Side-chain swaps in an antibody against a bacterial cupin

The target is a bacterial cupin domain-containing protein, or possibly one domain of it. The site spans a largely hydrophobic strand surface, the neighboring loops, and parts of both terminal segments, with several basic side chains among them.

Target: MSEQPLIDPSQENILSLANETQFAPNGIVSRTLFRTAAARVVLFGFAEGQELSEHTSTSQALIQILSGECDFSLAGTPHRLKAGDLLYMPPGLAHAVKATQPFSMLLTLFKPEGASRDNSRPTPAPLPAEDR

Starting antibody Fv: VH: QVQLQQSGPRLVRPSQTLSLTCAISGDSVDAEDNVWSWIRQSPSRGLEWLGRTEYVLIPSNDYAVSVKSRITVNPDTSRNQFTLQLNSVTPEDTALYYCARSRDFDYYFDIWGQGTLVTVSS VL: QSALTQPASVSGSPGQSITISCTGTSSVKVAIDYVSWYQQHPDKAPKVLLYEVNKRASGVSSRFSGSKSGNTASLTISGLQAEDQADYHCSSVDLYGLFVFGGGTKLTVL

Backbone model:
């Protein structure tokens, strides 16, 4: 499928997140809604039991749970999130996700402000959850 | 130190698929901040960005409009590498192919592979 | 048509300063604030010099500097040296975050 963003950033757009959310059996569907040089917005639908292992990002992130329920681990500590919850993740925060039922979320990523990055070196990963 | 090592055939016949591999050492193909691109260079078109793969929780790919119908870029976490497949090649696809790294929201390429000259000819 | 226009060639003598322009065209909206510059010697991969217009990559001499005005970014090389003889490329992104390159500039040191 094409990964073209659904929103053209040169003009006003109105979308129904509920109508645009897609699910696949035993899978995760992502759809990019909005992408500019400084921000990226992605809509996710997780089938039950799908999970993403612990990782980090140097971007600031906002996650809005749109439907269903999941377990979100933050720095190794699990949190149950449900529709209507908002999660803010500062740069470098370790996180992992597990779908306890089918759920959907909106991920917004921002370019970090004021930080210079030395891209000649690998970004260190935070400690994996299993090490805690 | 991060290094990118390219491999793949140097001669491909017209209408076939060009396949190249970029092996990564000192970094991980699935690290969320990493963006892995293919770029080619020819005398007639200079440097031309072809596409990228990156992880936004799961793999996400973007391709240049000029090759979008023919290109696939895939990560391979088990071998810590990423690949280029370009279908239905013609002699105009003859070029020096590079893989390169950038970071999420950093729009420059800080690490490049050594380059692979691919000739498309009968 | 490239979304970024560079002069095909420039030349200068050792010790002089030279400037290479990179101008967005009307055919593709390009983010001038994200222009990066690459030096490429013969038979070598490009090497990043500058990013975000005027930020130097690690290890790059302060003889390389960048600026912008309107829809044009510029690379300036001061104190020109023989080893600066190379091809120079600019790059940026379009409205959708897809990379674009300029056509390249051959610098000859006289």
């Amino acid at each position: 499928m094409s990964e073209q963003p659904l929103i053209d950033p040169s003009q006003e757009n109105i979308l129904s997140l509920a109508n645009e959310t897609q699910f696949a059996p035993n899978g995760i569907v992502s759809r990019t809604l909005f992408r500019t040089a400084a921000a990226r917005v992605v809509l996710f639908g997780f089938a039950e039991g799908q999970e993403l292992s612990e990782h980090t990002s140097t971007s600031q992130a906002l996650i809005q749970i749109l439907s269903g329920e999941c377990d979100f681990s933050l720095a190794g500590t699990p949190h149950r999130l449900k529709a209507g919850d908002l999660l803010y993740m500062p740069p470098g925060l370790a996180h992992a996700v597990k779908a306890t039922q089918p759920f959907s979320m909106l991920l917004t990523l921002f370019k970090p402000e004021g930080a210079s990055r030395d891209n000649s070196r690998p970004t260190p990963a935070p400690l994996p959850a299993e090490d805690r | 130190q991060v290094q990118l090592q390219q491999s793949g055939p140097r001669l491909v016949r017209p209408s076939q698929t060009l396949s190249l591999t970029c092996a990564i050492s000192g970094d991980s193909v699935d690290a969320e901040d990493n963006v892995w691109s293919w770029i080619r260079q020819s005398p007639s078109r200079g440097l031309e960005w072809l596409g990228r793969t990156e992880y936004v929780l799961i793999p996400s790919n973007d391709y240049a409009v000029s090759v979008k119908s023919r290109i696939t870029v895939n990560p391979d976490t088990s071998r810590n590498q990423f690949t280029l497949q370009l279908n239905s090649v013609t002699p105009e696809d003859t070029a020096l192919y590079y893989c390169a790294r950038s970071r999420d929201f950093d729009y420059y390429f800080d690490i490049w592979g050594q380059g692979t000259l691919v000739t498309v000819s009968s | 048509q490239s979304a970024l226009t560079q002069p095909a060639s420039v030349s200068g003598s050792p010790g002089q300063s030279i400037t290479i322009s990179c101008t967005g065209t009307s055919s593709v909206k390009v983010a001038i604030d994200y222009v990066s510059w690459y030096q490429q010697h013969p038979d070598k991969a490009p090497k990043v010099l500058l990013y975000e217009v005027n930020k130097r990559a690690s290890g790059v001499s302060s003889r390389f500097s960048g600026s912008k005005s309107g829809n044009t970014a510029s690379l300036t090389i001061s104190g020109l040296q023989a080893e600066d003889q190379a091809d120079y490329h600019c790059s940026s992104v379009d409205l959708y975050g897809l990379f674009v390159f300029g056509g390249g500039t051959k610098l000859t040191v006289l």

Every structure and every effect on binding described here is computed, not measured. Antibody residues carry H: or L: for the heavy or light chain, target residues have no prefix, and numbering is sequential along each chain. Each round tests a swap against the reference, the best design so far.

Round 1. H:D106N removes a CDR-H3 charge that forms salt bridges with K111 and R117. The swap is predicted to be neutral. The asparagine hydrogen-bonds to the R117 backbone and, through its own backbone, to N119, which may offset the lost ion pairs.

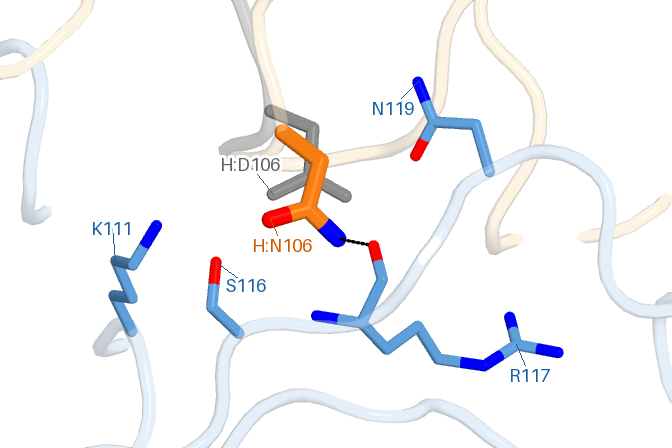
H:D106N beside K111, R117 and N119, with the old side chain gray, the new one orange and target residues blue. The close-ups each come from a single predicted structure, whose polar contacts are dashed; the text follows the consensus of the predictions, so the two can differ.

Round 2. H:Y108F takes the hydroxyl off a CDR-H3 tyrosine that lies against N119 and hydrogen-bonds to it. The modelled interface holds level. The bond goes while the ring contact stays, so the hydroxyl seems dispensable.

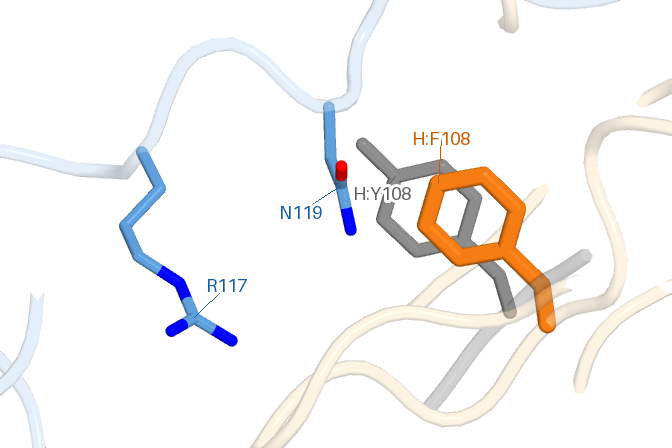
H:Y108F near R117 and N119.

Round 3. H:R103E reverses a CDR-H3 charge that sits close to the like-charged R117 and hydrogen-bonds to N119, T123 and the R121 backbone. By the score, the designs are about equal. Glutamate pairs with R121 and bonds to T58, apparently exchanging one polar network for a comparable one.

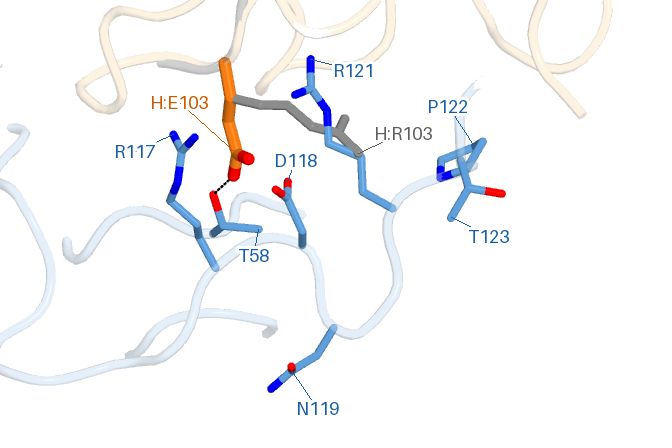
H:R103E among T58, R117, N119, R121 and T123.

Round 4. H:S60Y puts a large ring in place of a CDR-H2 serine hydrogen-bonded to R40. The modelled interface deteriorates. Tyrosine gives up that bond and only grazes E3 and T32, while H:I58 loses contact with I28. The bulk probably disturbs the loop without finding a surface of its own.

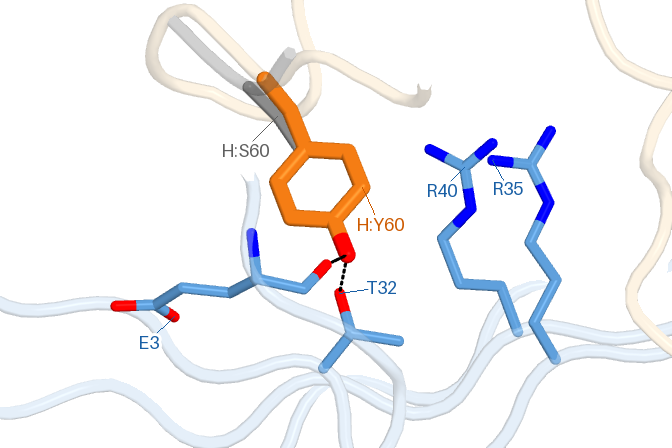
H:S60Y with E3, T32, R35 and R40.

Round 5. H:F105W enlarges the CDR-H3 ring nestled against A37, A38, A39, L109, F110 and K111. The predicted effect is neutral. Tryptophan adds P112 and a hydrogen bond to S59, but the pose shifts, and K111 loses both its bond to this residue's backbone and its salt bridge to H:D106. Gains and losses seem to cancel.

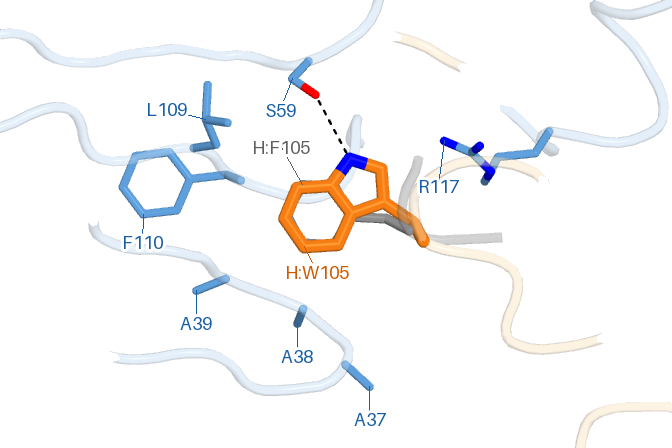
H:F105W amid A37, A38, A39, S59, L109 and F110.

Round 6. H:D104F replaces a CDR-H3 aspartate whose only contact is a hydrogen bond from its backbone to R117. This is predicted to be beneficial, and the variant becomes the reference. Phenylalanine keeps that bond and settles against R40 and L109, plausibly covering nonpolar surface that the carboxylate could not use.

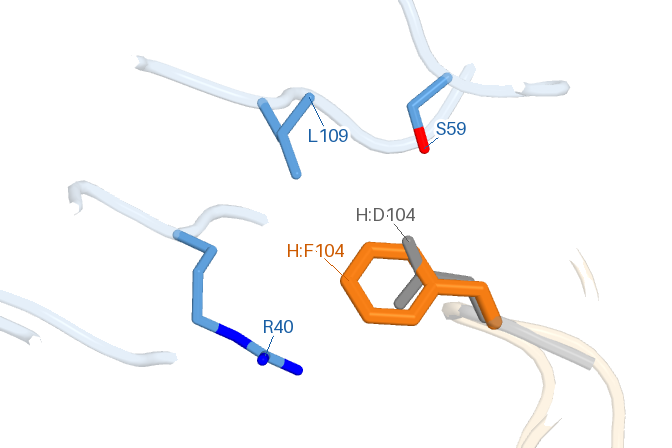
H:D104F next to R40, S59 and L109.

Round 7. H:L57I moves the branch point of a CDR-H2 leucine touching F44, L52, H55 and L107. The result is essentially a tie. Isoleucine loses H55 but holds the three hydrophobic partners, suggesting that this patch accepts either aliphatic shape.

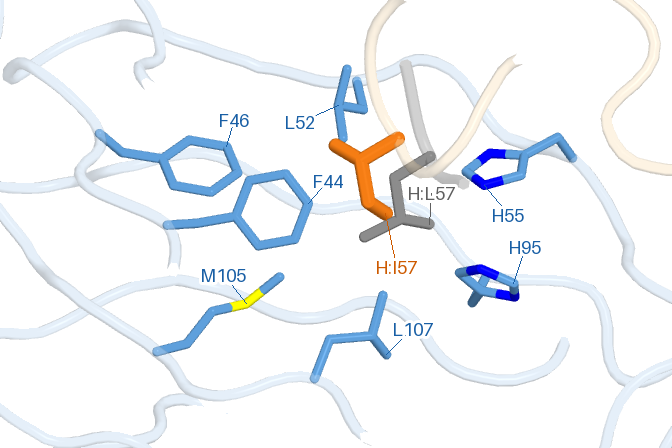
H:L57I with F44, L52, H55 and L107.

Round 8. L:Y34D substitutes an acid for the CDR-L1 tyrosine resting on A37. The modelled interface neither improves nor deteriorates. Aspartate forms a salt bridge with K111 as H:D106 loses its own, so the lysine may simply be changing partners.

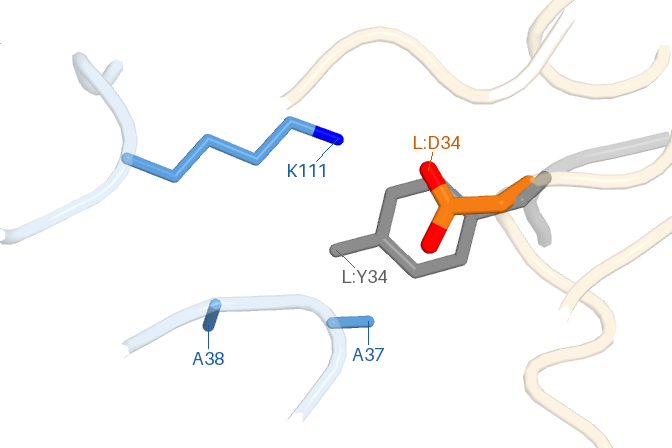
L:Y34D near A37, A38 and K111.

Round 9. H:D30E lengthens a CDR-H1 acid that touches P126. The swap comes out neutral in the prediction. Glutamate finds no lasting partner, which suggests the proline contact contributes little.

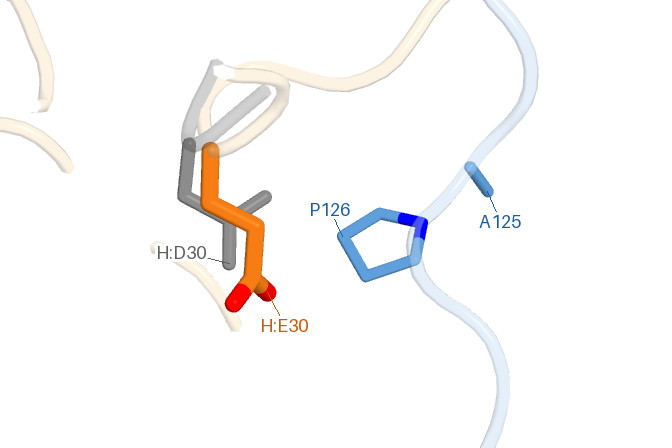
H:D30E alongside A125 and P126.

Round 10. H:G26F adds a ring to a CDR-H1 glycine that just brushes P122. By the score, little changes. Phenylalanine makes the same glancing contact, presumably lying too far out to bury its ring.

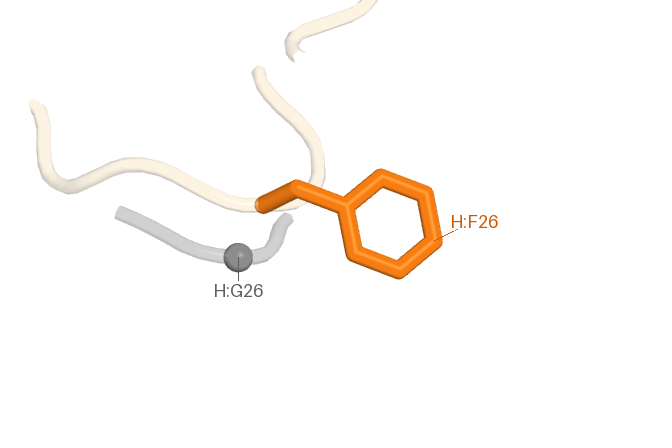
H:G26F, with no target residue close enough to draw.

Round 11. H:E32Q neutralizes a CDR-H1 glutamate that leans on H55 and hydrogen-bonds to it. The modelled interface improves, making H:D104F + H:E32Q the reference. Glutamine stays against H55 without the bond, while H:D33 gains contact with S57 and H:D106 bonds to N119. Shedding a charge beside H:D33 might help, but the contacts do not clearly explain the gain.

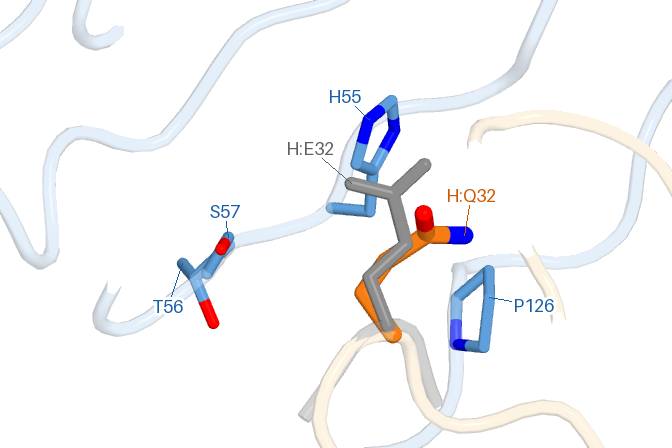
H:E32Q with H55, T56, S57 and P126.

Round 12. H:D106S shortens the aspartate that now bonds to N119 as well as pairing with K111 and R117. The variant is about level with the reference. Serine hardly reaches K111, although L:Y34 gains contact with that lysine. As with asparagine, losing the salt bridges costs little, perhaps because water competes for these charges.

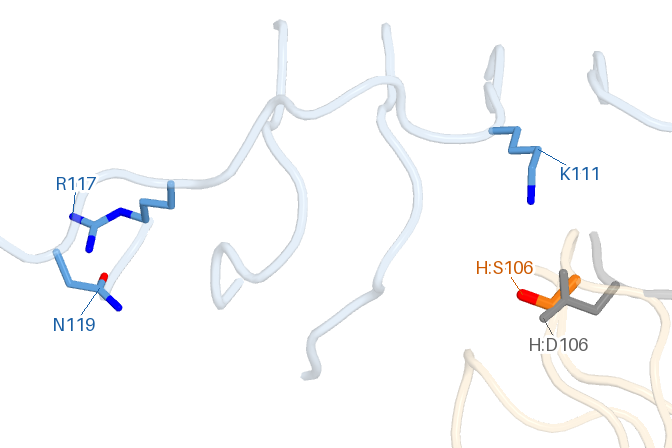
H:D106S beside K111, R117 and N119.

Round 13. L:G97A adds a methyl group to a CDR-L3 glycine with no persistent target contact. The variant is superior by the score, so the swap joins the reference. Alanine rests against T36, and contacts appear between H:F105 and R40 and between L:Y34 and K111. The methyl probably fills a small gap and may also steady the loop.

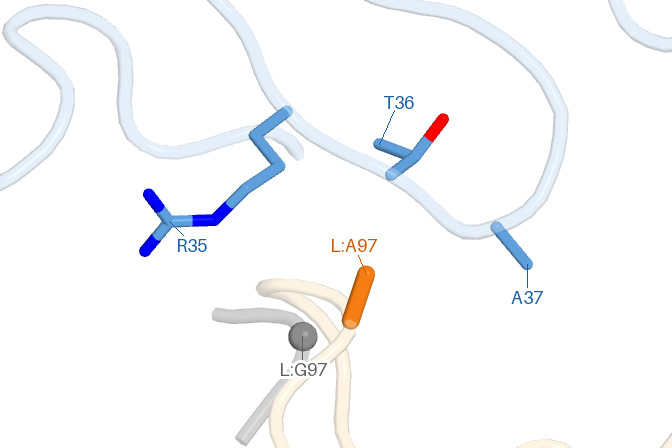
L:G97A next to R35, T36 and A37.

Round 14. H:R52E reverses a CDR-H2 charge lying near two other arginines, R35 and R40. The swap is predicted to be neutral. Both the new glutamate and H:E54 gain salt bridges to R35. That looks favorable, and the contacts leave the lack of benefit unexplained.

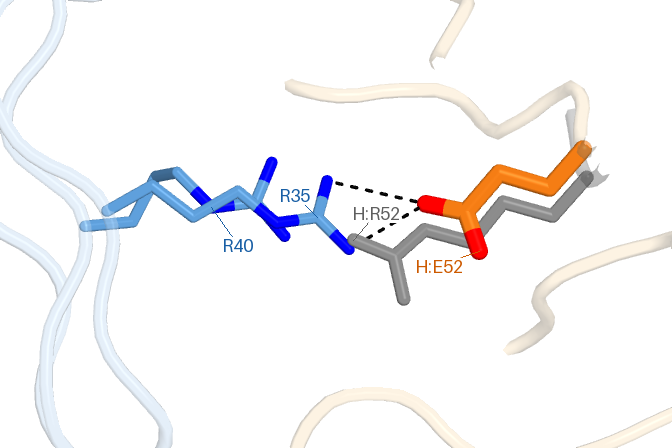
H:R52E with R35 and R40.

Round 15. H:D27Y places an aromatic ring where a CDR-H1 aspartate meets P122. The modelled interface fares about the same. Tyrosine lies against P126 instead, seemingly an even trade between prolines of the target's tail.

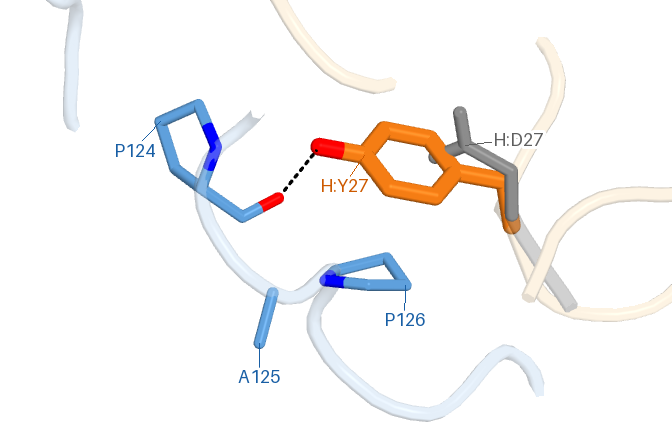
H:D27Y near P124, A125 and P126, with the old binder superposed on the new pose.

Round 16. H:R103Q puts a neutral amide in place of the arginine bonded to N119, T123 and the R121 backbone. Neither design is clearly superior by the score. Glutamine drops those bonds and merely skims R117. Taken with the glutamate result, this suggests that the arginine's network brings little net benefit.

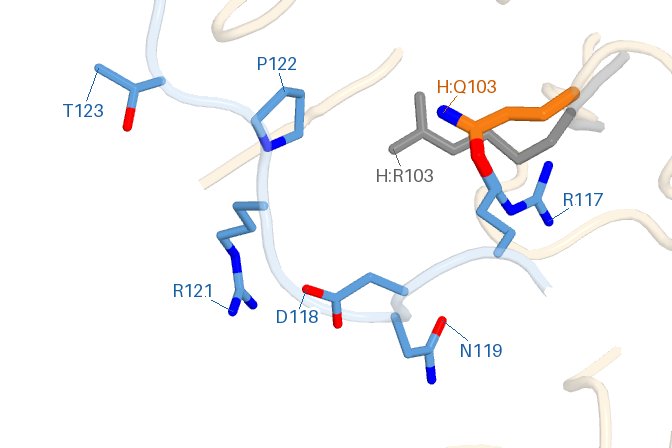
H:R103Q among R117, N119, R121 and T123.

Round 17. H:F104Y adds a hydroxyl to the ring lying against R40 and L109. This is predicted to be deleterious, and phenylalanine stays. Tyrosine keeps L109 but hydrogen-bonds to R40 rather than packing against it, and R117 loses both its bond to this residue's backbone and its salt bridge to H:D106. Since aspartate is also inferior to phenylalanine, the position appears to prefer a wholly nonpolar side chain.

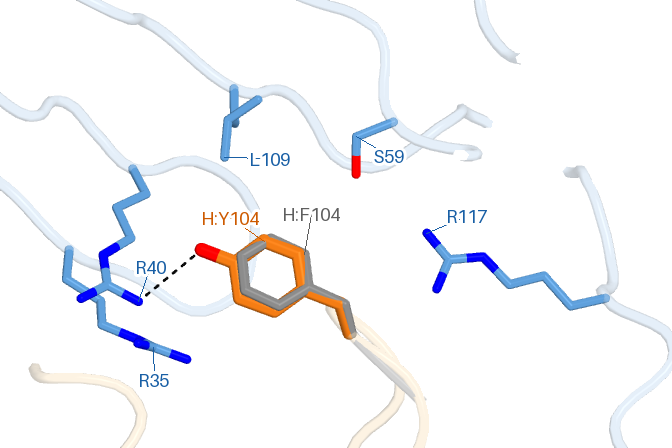
H:F104Y with R35, R40, S59, L109 and R117.

The best design overall is H:E32Q + H:D104F + L:G97A. It is far superior to the start by the score, and its interface is predicted with confidence.

Final design: VH: QVQLQQSGPRLVRPSQTLSLTCAISGDSVDAQDNVWSWIRQSPSRGLEWLGRTEYVLIPSNDYAVSVKSRITVNPDTSRNQFTLQLNSVTPEDTALYYCARSRFFDYYFDIWGQGTLVTVSS VL: QSALTQPASVSGSPGQSITISCTGTSSVKVAIDYVSWYQQHPDKAPKVLLYEVNKRASGVSSRFSGSKSGNTASLTISGLQAEDQADYHCSSVDLYALFVFGGGTKLTVL

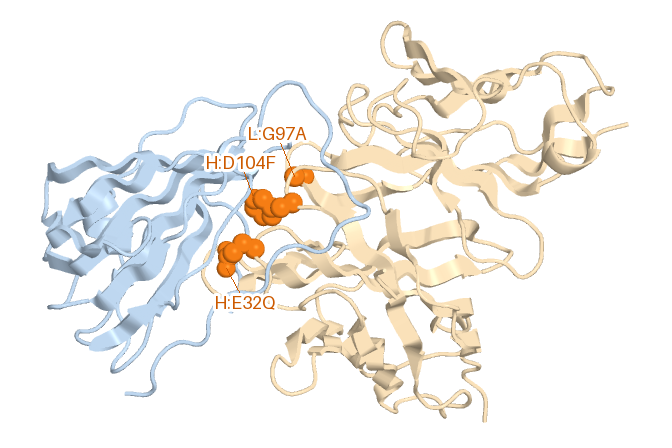
The whole final complex, with the target pale blue, the binder pale orange and the side chains that differ from the start as orange spheres.

The predictions favor a binder built around nonpolar packing. In CDR-H3, that means phenylalanine at H:104 against R40 and L109, and an aromatic ring at H:105 against A37 to A39 and L109 to K111. In CDR-H2, leucine or isoleucine at H:57 joins H:I58 over the patch around F44. Alanine is preferred to glycine at L:97, next to T36, and glutamine to glutamate at H:32, next to H55.

Polar contacts surround this core in the model, including H:D33 with T58, H:E54 with R40, H:D62 with R35 and L:E52 with K111, though no swap tests these four. Despite the basic site, extra salt bridges bring no predicted gain, and H:103 and H:106 tolerate losing their charge. Rings at the peripheral H:26 and H:27 add nothing evident. What the predictions advise against is a bulky ring at H:60 or a polar group at H:104.